Designing an antibody Fv against a Paenibacillus ArsR/SmtB regulator

The target is a metalloregulator ArsR/SmtB family transcription factor from Paenibacillus.

Target sequence, whose residues carry no prefix: MKILLTLEKTANIFKLMGDKNRLTILCLLREKELCVCEIVDFLQTSQSNISQHMRKLKDGGLVKESKRGQWVHYSLTEEFEYFNELIDTLPADIKKDLDQLKPKCTC

Starting Fv, with heavy (H:) and light (L:) chains each numbered sequentially: VH: QVQLVQSGAEVKKPGSSVKVSCKASGGLFSNYTISWVRQAPGQGLEWMGGINLHHGTTNYAQKFQGRVTITADESTSTAYMELSSLRSEDTAVYYCARARKYSPFIFKIWGQGTMVTVSS VL: DIQMTQSPSTLSASVGDRVTITCRASRDIDYKLAWYQQKPGKAPKLLIYLAYVLQSGVPSRFSGSGSGTEFTLTISSLQPDDFATYYCQQLHSSTEATFGGGTKVEIK

Backbone model:
Amino acid sequence: MKILLTLEKTANIFKLMGDKNRLTILCLLREKELCVCEIVDFLQTSQSNISQHMRKLKDGGLVKESKRGQWVHYSLTEEFEYFNELIDTLPADIKKDLDQLKPKCTC
Amino acid sequence: QVQLVQSGAEVKKPGSSVKVSCKASGGLFSNYTISWVRQAPGQGLEWMGGINLHHGTTNYAQKFQGRVTITADESTSTAYMELSSLRSEDTAVYYCARARKYSPFIFKIWGQGTMVTVSS
Amino acid sequence: DIQMTQSPSTLSASVGDRVTITCRASRDIDYKLAWYQQKPGKAPKLLIYLAYVLQSGVPSRFSGSGSGTEFTLTISSLQPDDFATYYCQQLHSSTEATFGGGTKVEIK
Repeated sequence: MKILLTLEKTANIFKLMGDKNRLTILCLLREKELCVCEIVDFLQTSQSNISQHMRKLKDGGLVKESKRGQWVHYSLTEEFEYFNELIDTLPADIKKDLDQLKPKCTC
Repeated sequence: QVQLVQSGAEVKKPGSSVKVSCKASGGLFSNYTISWVRQAPGQGLEWMGGINLHHGTTNYAQKFQGRVTITADESTSTAYMELSSLRSEDTAVYYCARARKYSPFIFKIWGQGTMVTVSS
Repeated sequence: DIQMTQSPSTLSASVGDRVTITCRASRDIDYKLAWYQQKPGKAPKLLIYLAYVLQSGVPSRFSGSGSGTEFTLTISSLQPDDFATYYCQQLHSSTEATFGGGTKVEIK
């Protein structure tokens, strides 16, 4: 029997979401597909740090990649719908902050 | 709270077209899709097609390919479904439904439905 | 194309009964299935998605099970509010949605 979540998978996902940067990335992706440079601009940290976070989120099944020209874009997986209720309880107005973002990259 | 409000009931003659609107009161975001689902009287649900609001990309069910056109106007937060060459079997309630782009067929929010009657 | 077959098409039950509705997919769809409830004159309401996940605001007497090609919606103790028609829907396709033919749950 294929099961969406086991206790072990759920524990790992909570561990992934327990990092402030990864939780912020997930909140941003709820609003818009983003490339790495947009995420770097928003979080104000190194591209290598963001790439490490994106790998962890991808390996955990929370994000997926697509290539558009030279750029990799990230979006949430369908399985993330399960966690949307939790994220909806957070006080952050992430959409407003994203709308004010002016990235230098074109993607 | 997001609500989908559809245009009112319509009575149409065979061979004509109908265009049903679906306005999102909370706005349409680029990370969402709008689908159209119809239900003939006493029958089940039938997906007709949908539109990705980010790129305007459409998908149509094979049965409706060539007769249905789905569009969206992001500035007015409104999606439209136009069905042409109407026949009596197109008499149905037409629903719009919203889903997230990454889960495009999990329809959490539905419009109230629009009755379209096709009769001579 | 993925066809969805529901059984039974109609079911008679009394308040308090345990009700089971079956949905079969024509191919393996993993856990990618949703259940909707619809009352006459109303839009469908999402109950369960990804076979198991209860939508917010849906009573806990509703549950989903199954994977692959066979899926079940269960109402553990039928309430007066539960007399309605139930539809399954595959979530496996990235390009189209397909609903089952529906199961009407009627008062016995």

All structures and binding changes here are computed predictions, not laboratory measurements.

Would H:Y102→H, H:S103→E and L:V53→I hurt how the starting design, the first baseline, sticks to the target? Yes, they are predicted to hurt badly. In the baseline, H:Y102 in CDR-H3 rests against L76 and E81 and hydrogen-bonds to N84, H:S103 hydrogen-bonds to E81, and L:V53 touches Y82. The mutant cannot be placed reliably. A glutamate beside E78 and E81 may be repelled, though no edit is tested alone.

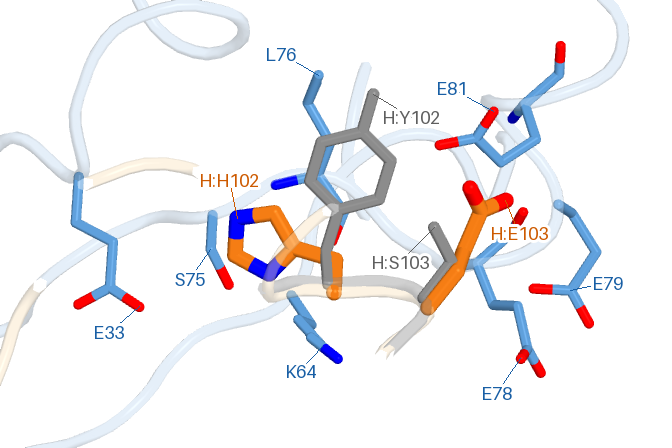
H:Y102→H and H:S103→E on the baseline pose near L76, E78 and E81, with old side chains gray, new ones orange and target residues blue. In every panel, a dashed line is a polar contact in that particular model; a bond that most other predictions lack is treated as absent in the text.

Is the mutant with H:F29→S, H:H54→Y and H:H55→N worse at binding than the baseline? No, it is predicted to be about equivalent, and the baseline stays. In CDR-H2, the new tyrosine lies against K32 while H:N55 gives up a faint contact with R68. Position H:29 only grazes K95 with either side chain.

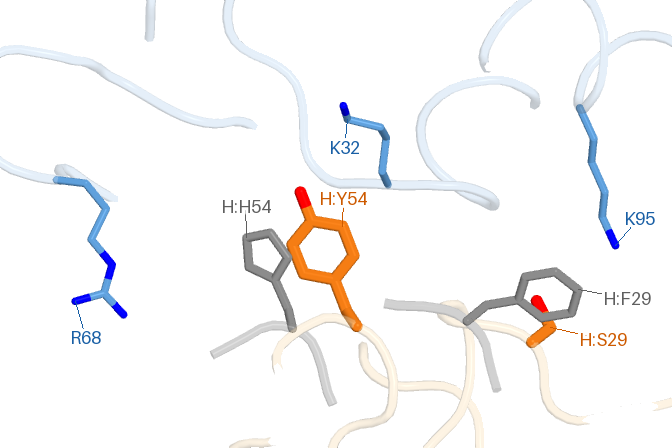
H:H54→Y and H:F29→S with K32, R68 and K95.

What do H:N31→R, H:H55→Q and L:D30→Y do to binding? Predicted binding hardly changes, so they are not kept. H:R31 in CDR-H1 trades a hydrogen bond to the R30 backbone for a salt bridge with E31, and H:Y102 gains a hydrogen bond to E81. L:Y30 loses touch with K2, while H:Q55 still only brushes R68. The gains and losses may cancel.

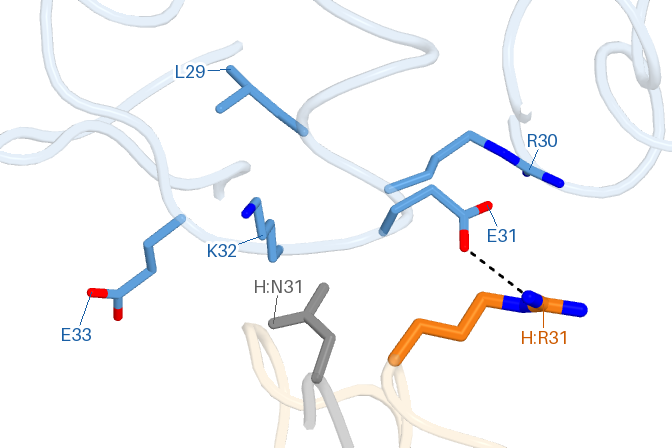
H:N31→R beside R30, E31 and K32.

Do H:K108→Y and L:L91→I weaken or strengthen binding? They weaken it in the prediction and are dropped. H:K108 in CDR-H3 forms a salt bridge with E81, whereas the tyrosine finds no lasting contact. L:I91 loses only a marginal touch on E78, so the missing charge pair is the likelier cause.

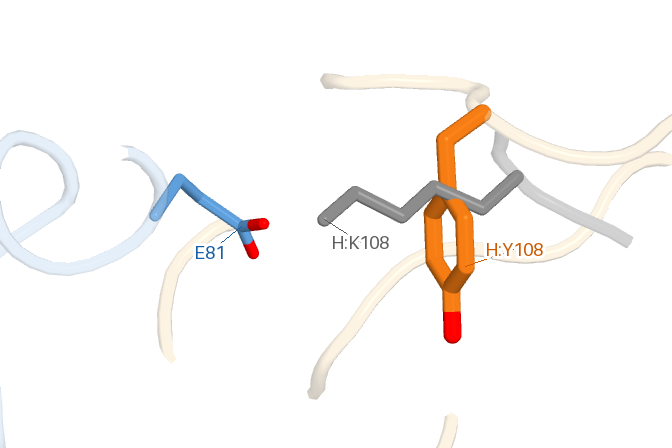
H:K108→Y beside E81.

True or false: the mutant with H:L28→R and H:N31→S binds about as well as the baseline? False; it is predicted to bind better and becomes the baseline. The CDR-H1 leucine has no steady partner, but arginine forms salt bridges with E31 and D99 and hydrogen-bonds to the D99 backbone. H:S31 exchanges the bond to the R30 backbone for bonds to the backbone and side chain of E31. A long cation and a small hydroxyl both plausibly suit this acidic patch.

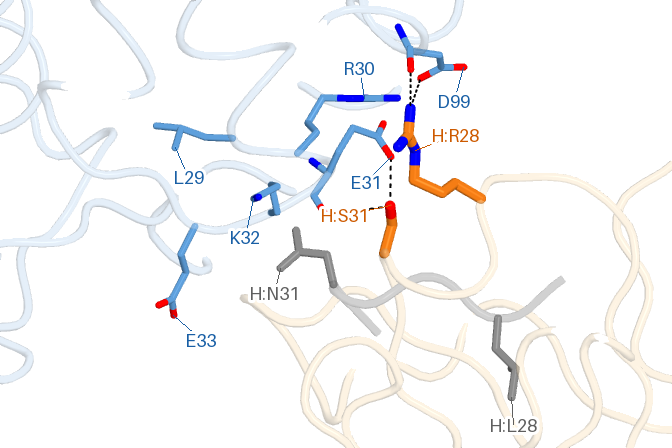
H:L28→R and H:N31→S with R30, E31 and D99.

Would H:R100→T and L:L50→Y hurt the binder's hold? Yes, the predicted loss is large, and neither is kept. In the baseline, H:R100 sits near the like charge of R30, and L:L50 in CDR-L2 leans on L4 and E79. Removing a repulsion sounds helpful, but the mutant has no dependable pose, and the contacts do not explain the loss.

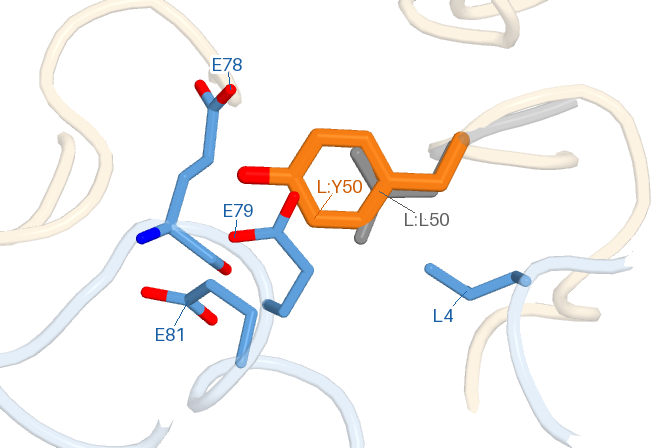
L:L50→Y on the baseline pose near L4, E78, E79 and E81.

Does the mutant with H:I106→L, L:L50→F and L:Y52→N bind worse than the baseline? Yes, it is predicted to be far worse and is set aside. Before the edits, H:I106 skims E78 and E81, L:L50 touches L4 and E79, and L:Y52 touches L4 and hydrogen-bonds to the K2 backbone. Changing both partners of L4 at once may unsettle CDR-L2, but the new arrangement is too uncertain to tell.

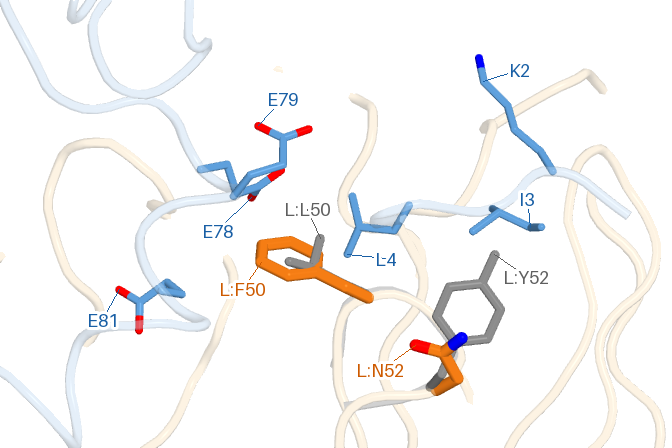
L:L50→F and L:Y52→N on the baseline pose near K2, L4 and E79.

What consequence do H:I106→L, L:D30→E and L:L91→R have? Predicted binding becomes stronger, and all three are carried forward. In CDR-L3, L:R91 turns a glancing contact with E78 into a salt bridge, while H:L106 settles against E81. These gains at the acidic helix appear to outweigh the losses: the L:D30 salt bridge with K2, the H:S103 contact with E78, and hydrogen bonds from H:K101 to the E31 backbone and from L:Y31 to E79.

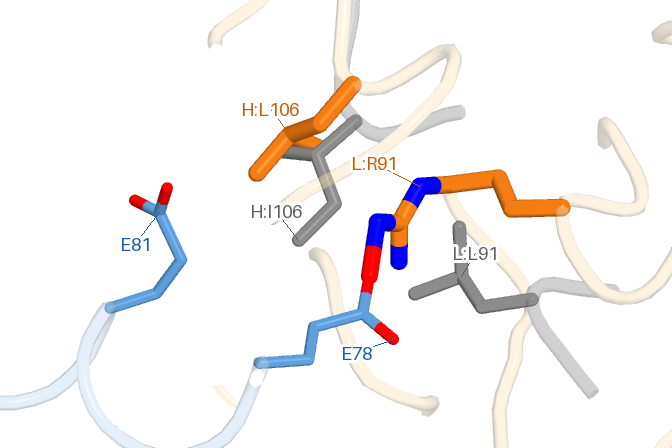
H:I106→L and L:L91→R with E78 and E81.

Do H:S103→R, L:Y49→K and L:S56→T strengthen or weaken binding? They are expected to weaken it greatly, so the baseline stands. H:S103 hydrogen-bonds to E81, the framework residue L:Y49 lies against it, and L:S56 hydrogen-bonds to E85. No trustworthy pose emerges for the mutant. Even on an acidic surface, added positive charge may not make up for a disturbed fit.

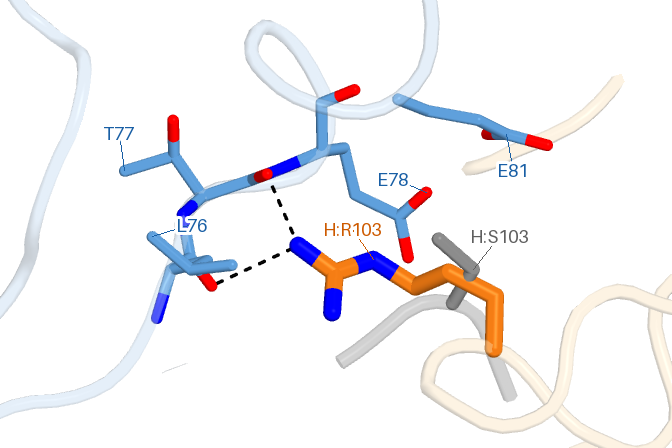
H:S103→R near L76, E78 and E81.

Is it true that H:Y102→R, L:K32→D and L:Q55→N leave binding about the same? No, modelled binding is far worse, with no clear placement, and they are discarded. Arginine replaces a ring that fits against R30, L76 and E81 and bonds to N84. Aspartate reverses the charge that pairs with E78. Either could bring repulsion, from R30 and E78 respectively, while L:Q55 has no steady contact to lose.

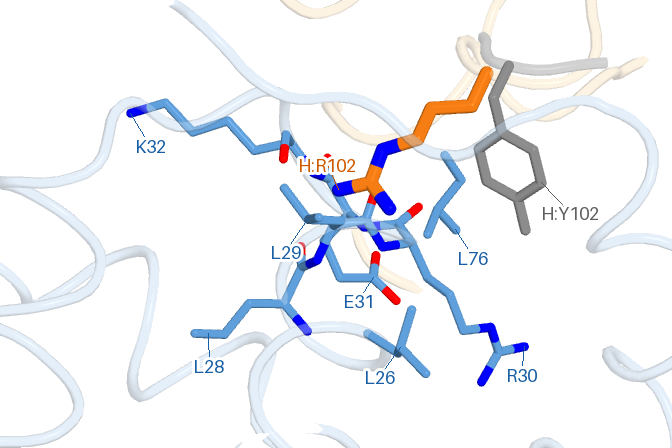
H:Y102→R on the baseline pose near L29, R30 and L76.

Would H:Y102→N, H:L106→Y and L:Y52→D hurt binding? Yes, severely, according to the prediction, and the baseline is unchanged. Asparagine may be too short to span the H:Y102 site, and tyrosine may crowd the spot where H:L106 meets E81. The L:Y52 ring against K2 and I3 also goes. Without a reliable mutant pose, these reasons remain guesses.

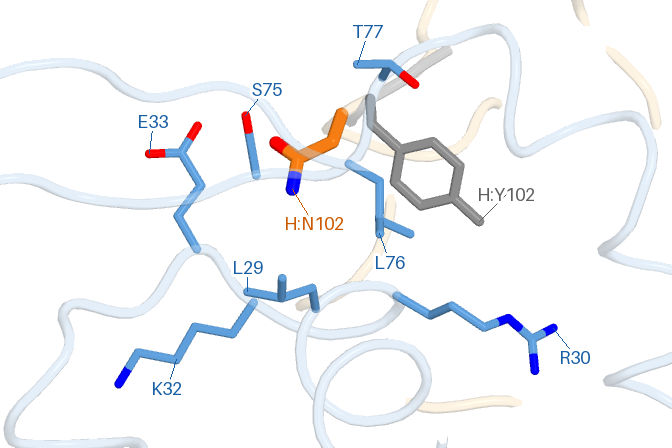
H:Y102→N on the baseline pose near R30, E33 and L76.

Is the mutant with H:P104→N, H:L106→M and L:Y31→W a poorer binder than the baseline? Yes, it is predicted to be much poorer and is not kept. H:L106 rests on E81, but H:P104 only grazes E78 and L:Y31 only grazes I3. The mutant's placement is uncertain, and these contacts explain little. Losing proline might alter the shape of CDR-H3.

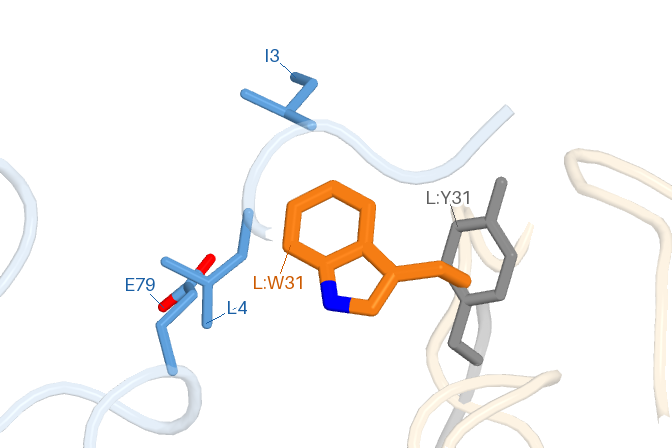
L:Y31→W with I3, L4 and E79.

How do L:L50→F, L:H92→Y and L:S94→D affect binding? It is computed to become stronger, making this the new baseline. Where leucine touches only E78, L:F50 spreads across I3, E78, E81 and Y82, and H:Y102 also nestles against N84. The two CDR-L3 positions have no steady contact before or after, so the broad aromatic face is the likeliest contributor, though it is not tested alone.

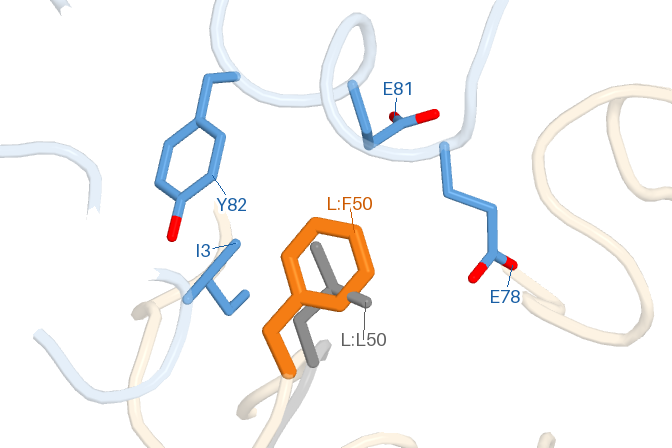
L:L50→F with I3, E78, E81 and Y82.

Do H:R28→K, L:F50→K and L:R91→H weaken or strengthen binding? They weaken it sharply in the prediction, leaving no convincing pose, and are dropped. Lysine may not reproduce the hold of H:R28 on E31, K95 and D99, and it lacks the flat face of L:F50. Histidine, shorter and mostly neutral, is probably a poor substitute in the salt bridge with E78.

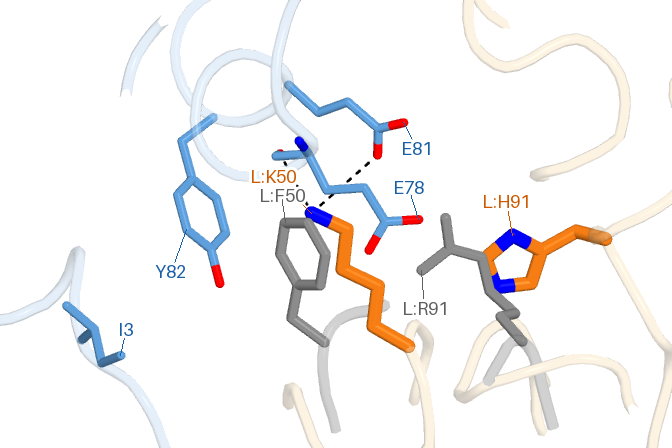
L:F50→K and L:R91→H with I3, E78, E81 and Y82.

True or false: the mutant with H:H54→P, H:K101→P and L:Y52→N roughly matches the baseline? False; it is predicted to bind better and takes over. None of the new residues holds the target. Contact with K32, a faint touch on E31 and a hydrogen bond to Y82 go, as does the H:P104 contact with E78. However, H:H55 now bonds to E33 and rests on R68, and L:Q55 bonds to E85. The prolines may help indirectly by shaping their loops. H:I106→L, L:L50→F and L:Y52→N, which fare badly together earlier, are now all present, so their effect seems to depend on context.

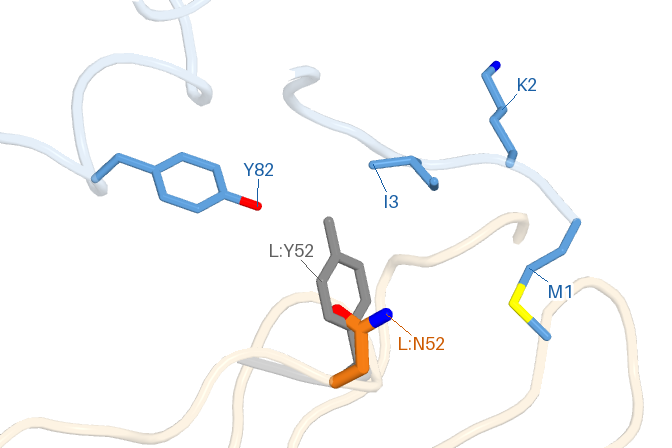
L:Y52→N with K2, I3 and Y82.

Would H:G27→Y, L:F50→Q and L:R91→F hurt how the binder sticks? Yes, a large drop is predicted, and none is retained. H:G27 barely reaches K95, but L:F50 covers L4, E78, E81 and Y82, and L:R91 pairs with E78. The mutant cannot be positioned with confidence, plausibly because it loses both that packing and that charge.

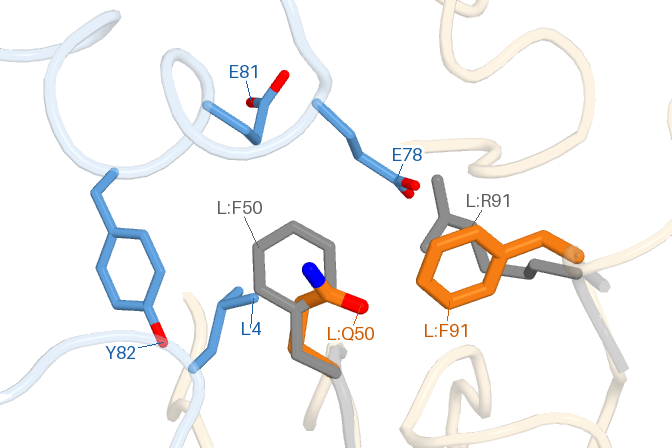
L:F50→Q and L:R91→F on the baseline pose near L4, E78, E81 and Y82.

Is the mutant with H:H55→N, L:Y31→H and L:F50→S worse than the baseline? Yes, its predicted binding is far worse, so the baseline stays. H:N55 loses the bonds to E33 and R68, L:H31 loosens the contact with L4, and L:S50 keeps only a trace of contact with Y82. Lost aromatic packing probably matters. H:H55→N also appears in an earlier neutral mutant, but there the histidine has little to lose.

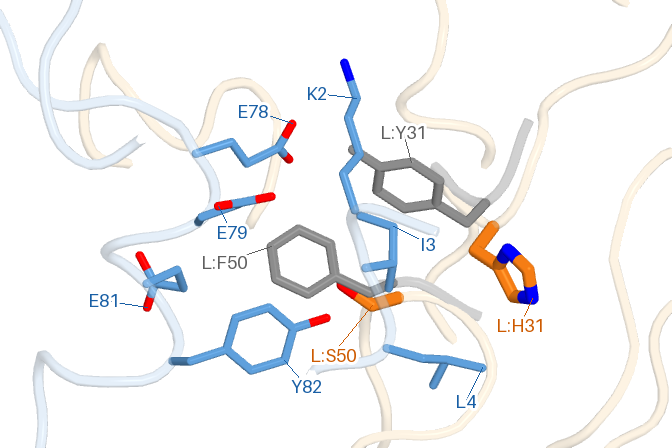
L:F50→S and L:Y31→H with L4, E78, E81 and Y82.

The best design is the baseline completed by H:H54→P, H:K101→P and L:Y52→N. It also carries H:L28→R, H:N31→S, H:I106→L, L:D30→E, L:L50→F, L:L91→R, L:H92→Y and L:S94→D. Its interface is confidently modelled, and it is predicted to bind far better than the start.

Final sequence: VH: QVQLVQSGAEVKKPGSSVKVSCKASGGRFSSYTISWVRQAPGQGLEWMGGINLPHGTTNYAQKFQGRVTITADESTSTAYMELSSLRSEDTAVYYCARARPYSPFLFKIWGQGTMVTVSS VL: DIQMTQSPSTLSASVGDRVTITCRASRDIEYKLAWYQQKPGKAPKLLIYFANVLQSGVPSRFSGSGSGTEFTLTISSLQPDDFATYYCQQRYSDTEATFGGGTKVEIK

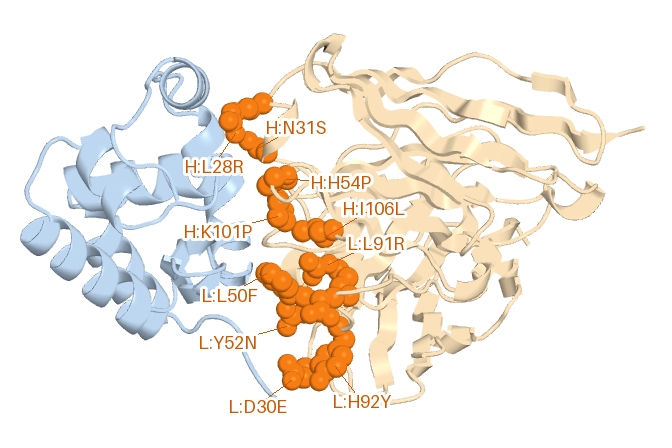
The final complex, with the target pale blue, the binder pale orange and side chains that differ from the start as orange spheres.

What does this target want from a binder? The predictions favor well-placed positive charges against its acidic residues: H:R28 at D99, H:R100 at E31, H:K108 at E81, and L:K32 and L:R91 at E78. They favor aromatic faces at H:102, against R30, L76 and N84, and at L:50, against L4 and the helix from E78 to Y82, with H:L106 and L:Y49 flanking E81. Small hydroxyls at H:31 and H:103 supply hydrogen bonds, as do H:H55 and L:Q55.

The predictions disfavor mutants that remove those charges or rings, put acids beside E78 and E81, or place a long charged side chain at H:103. Because every mutant combines edits, each preference for a single position remains an inference.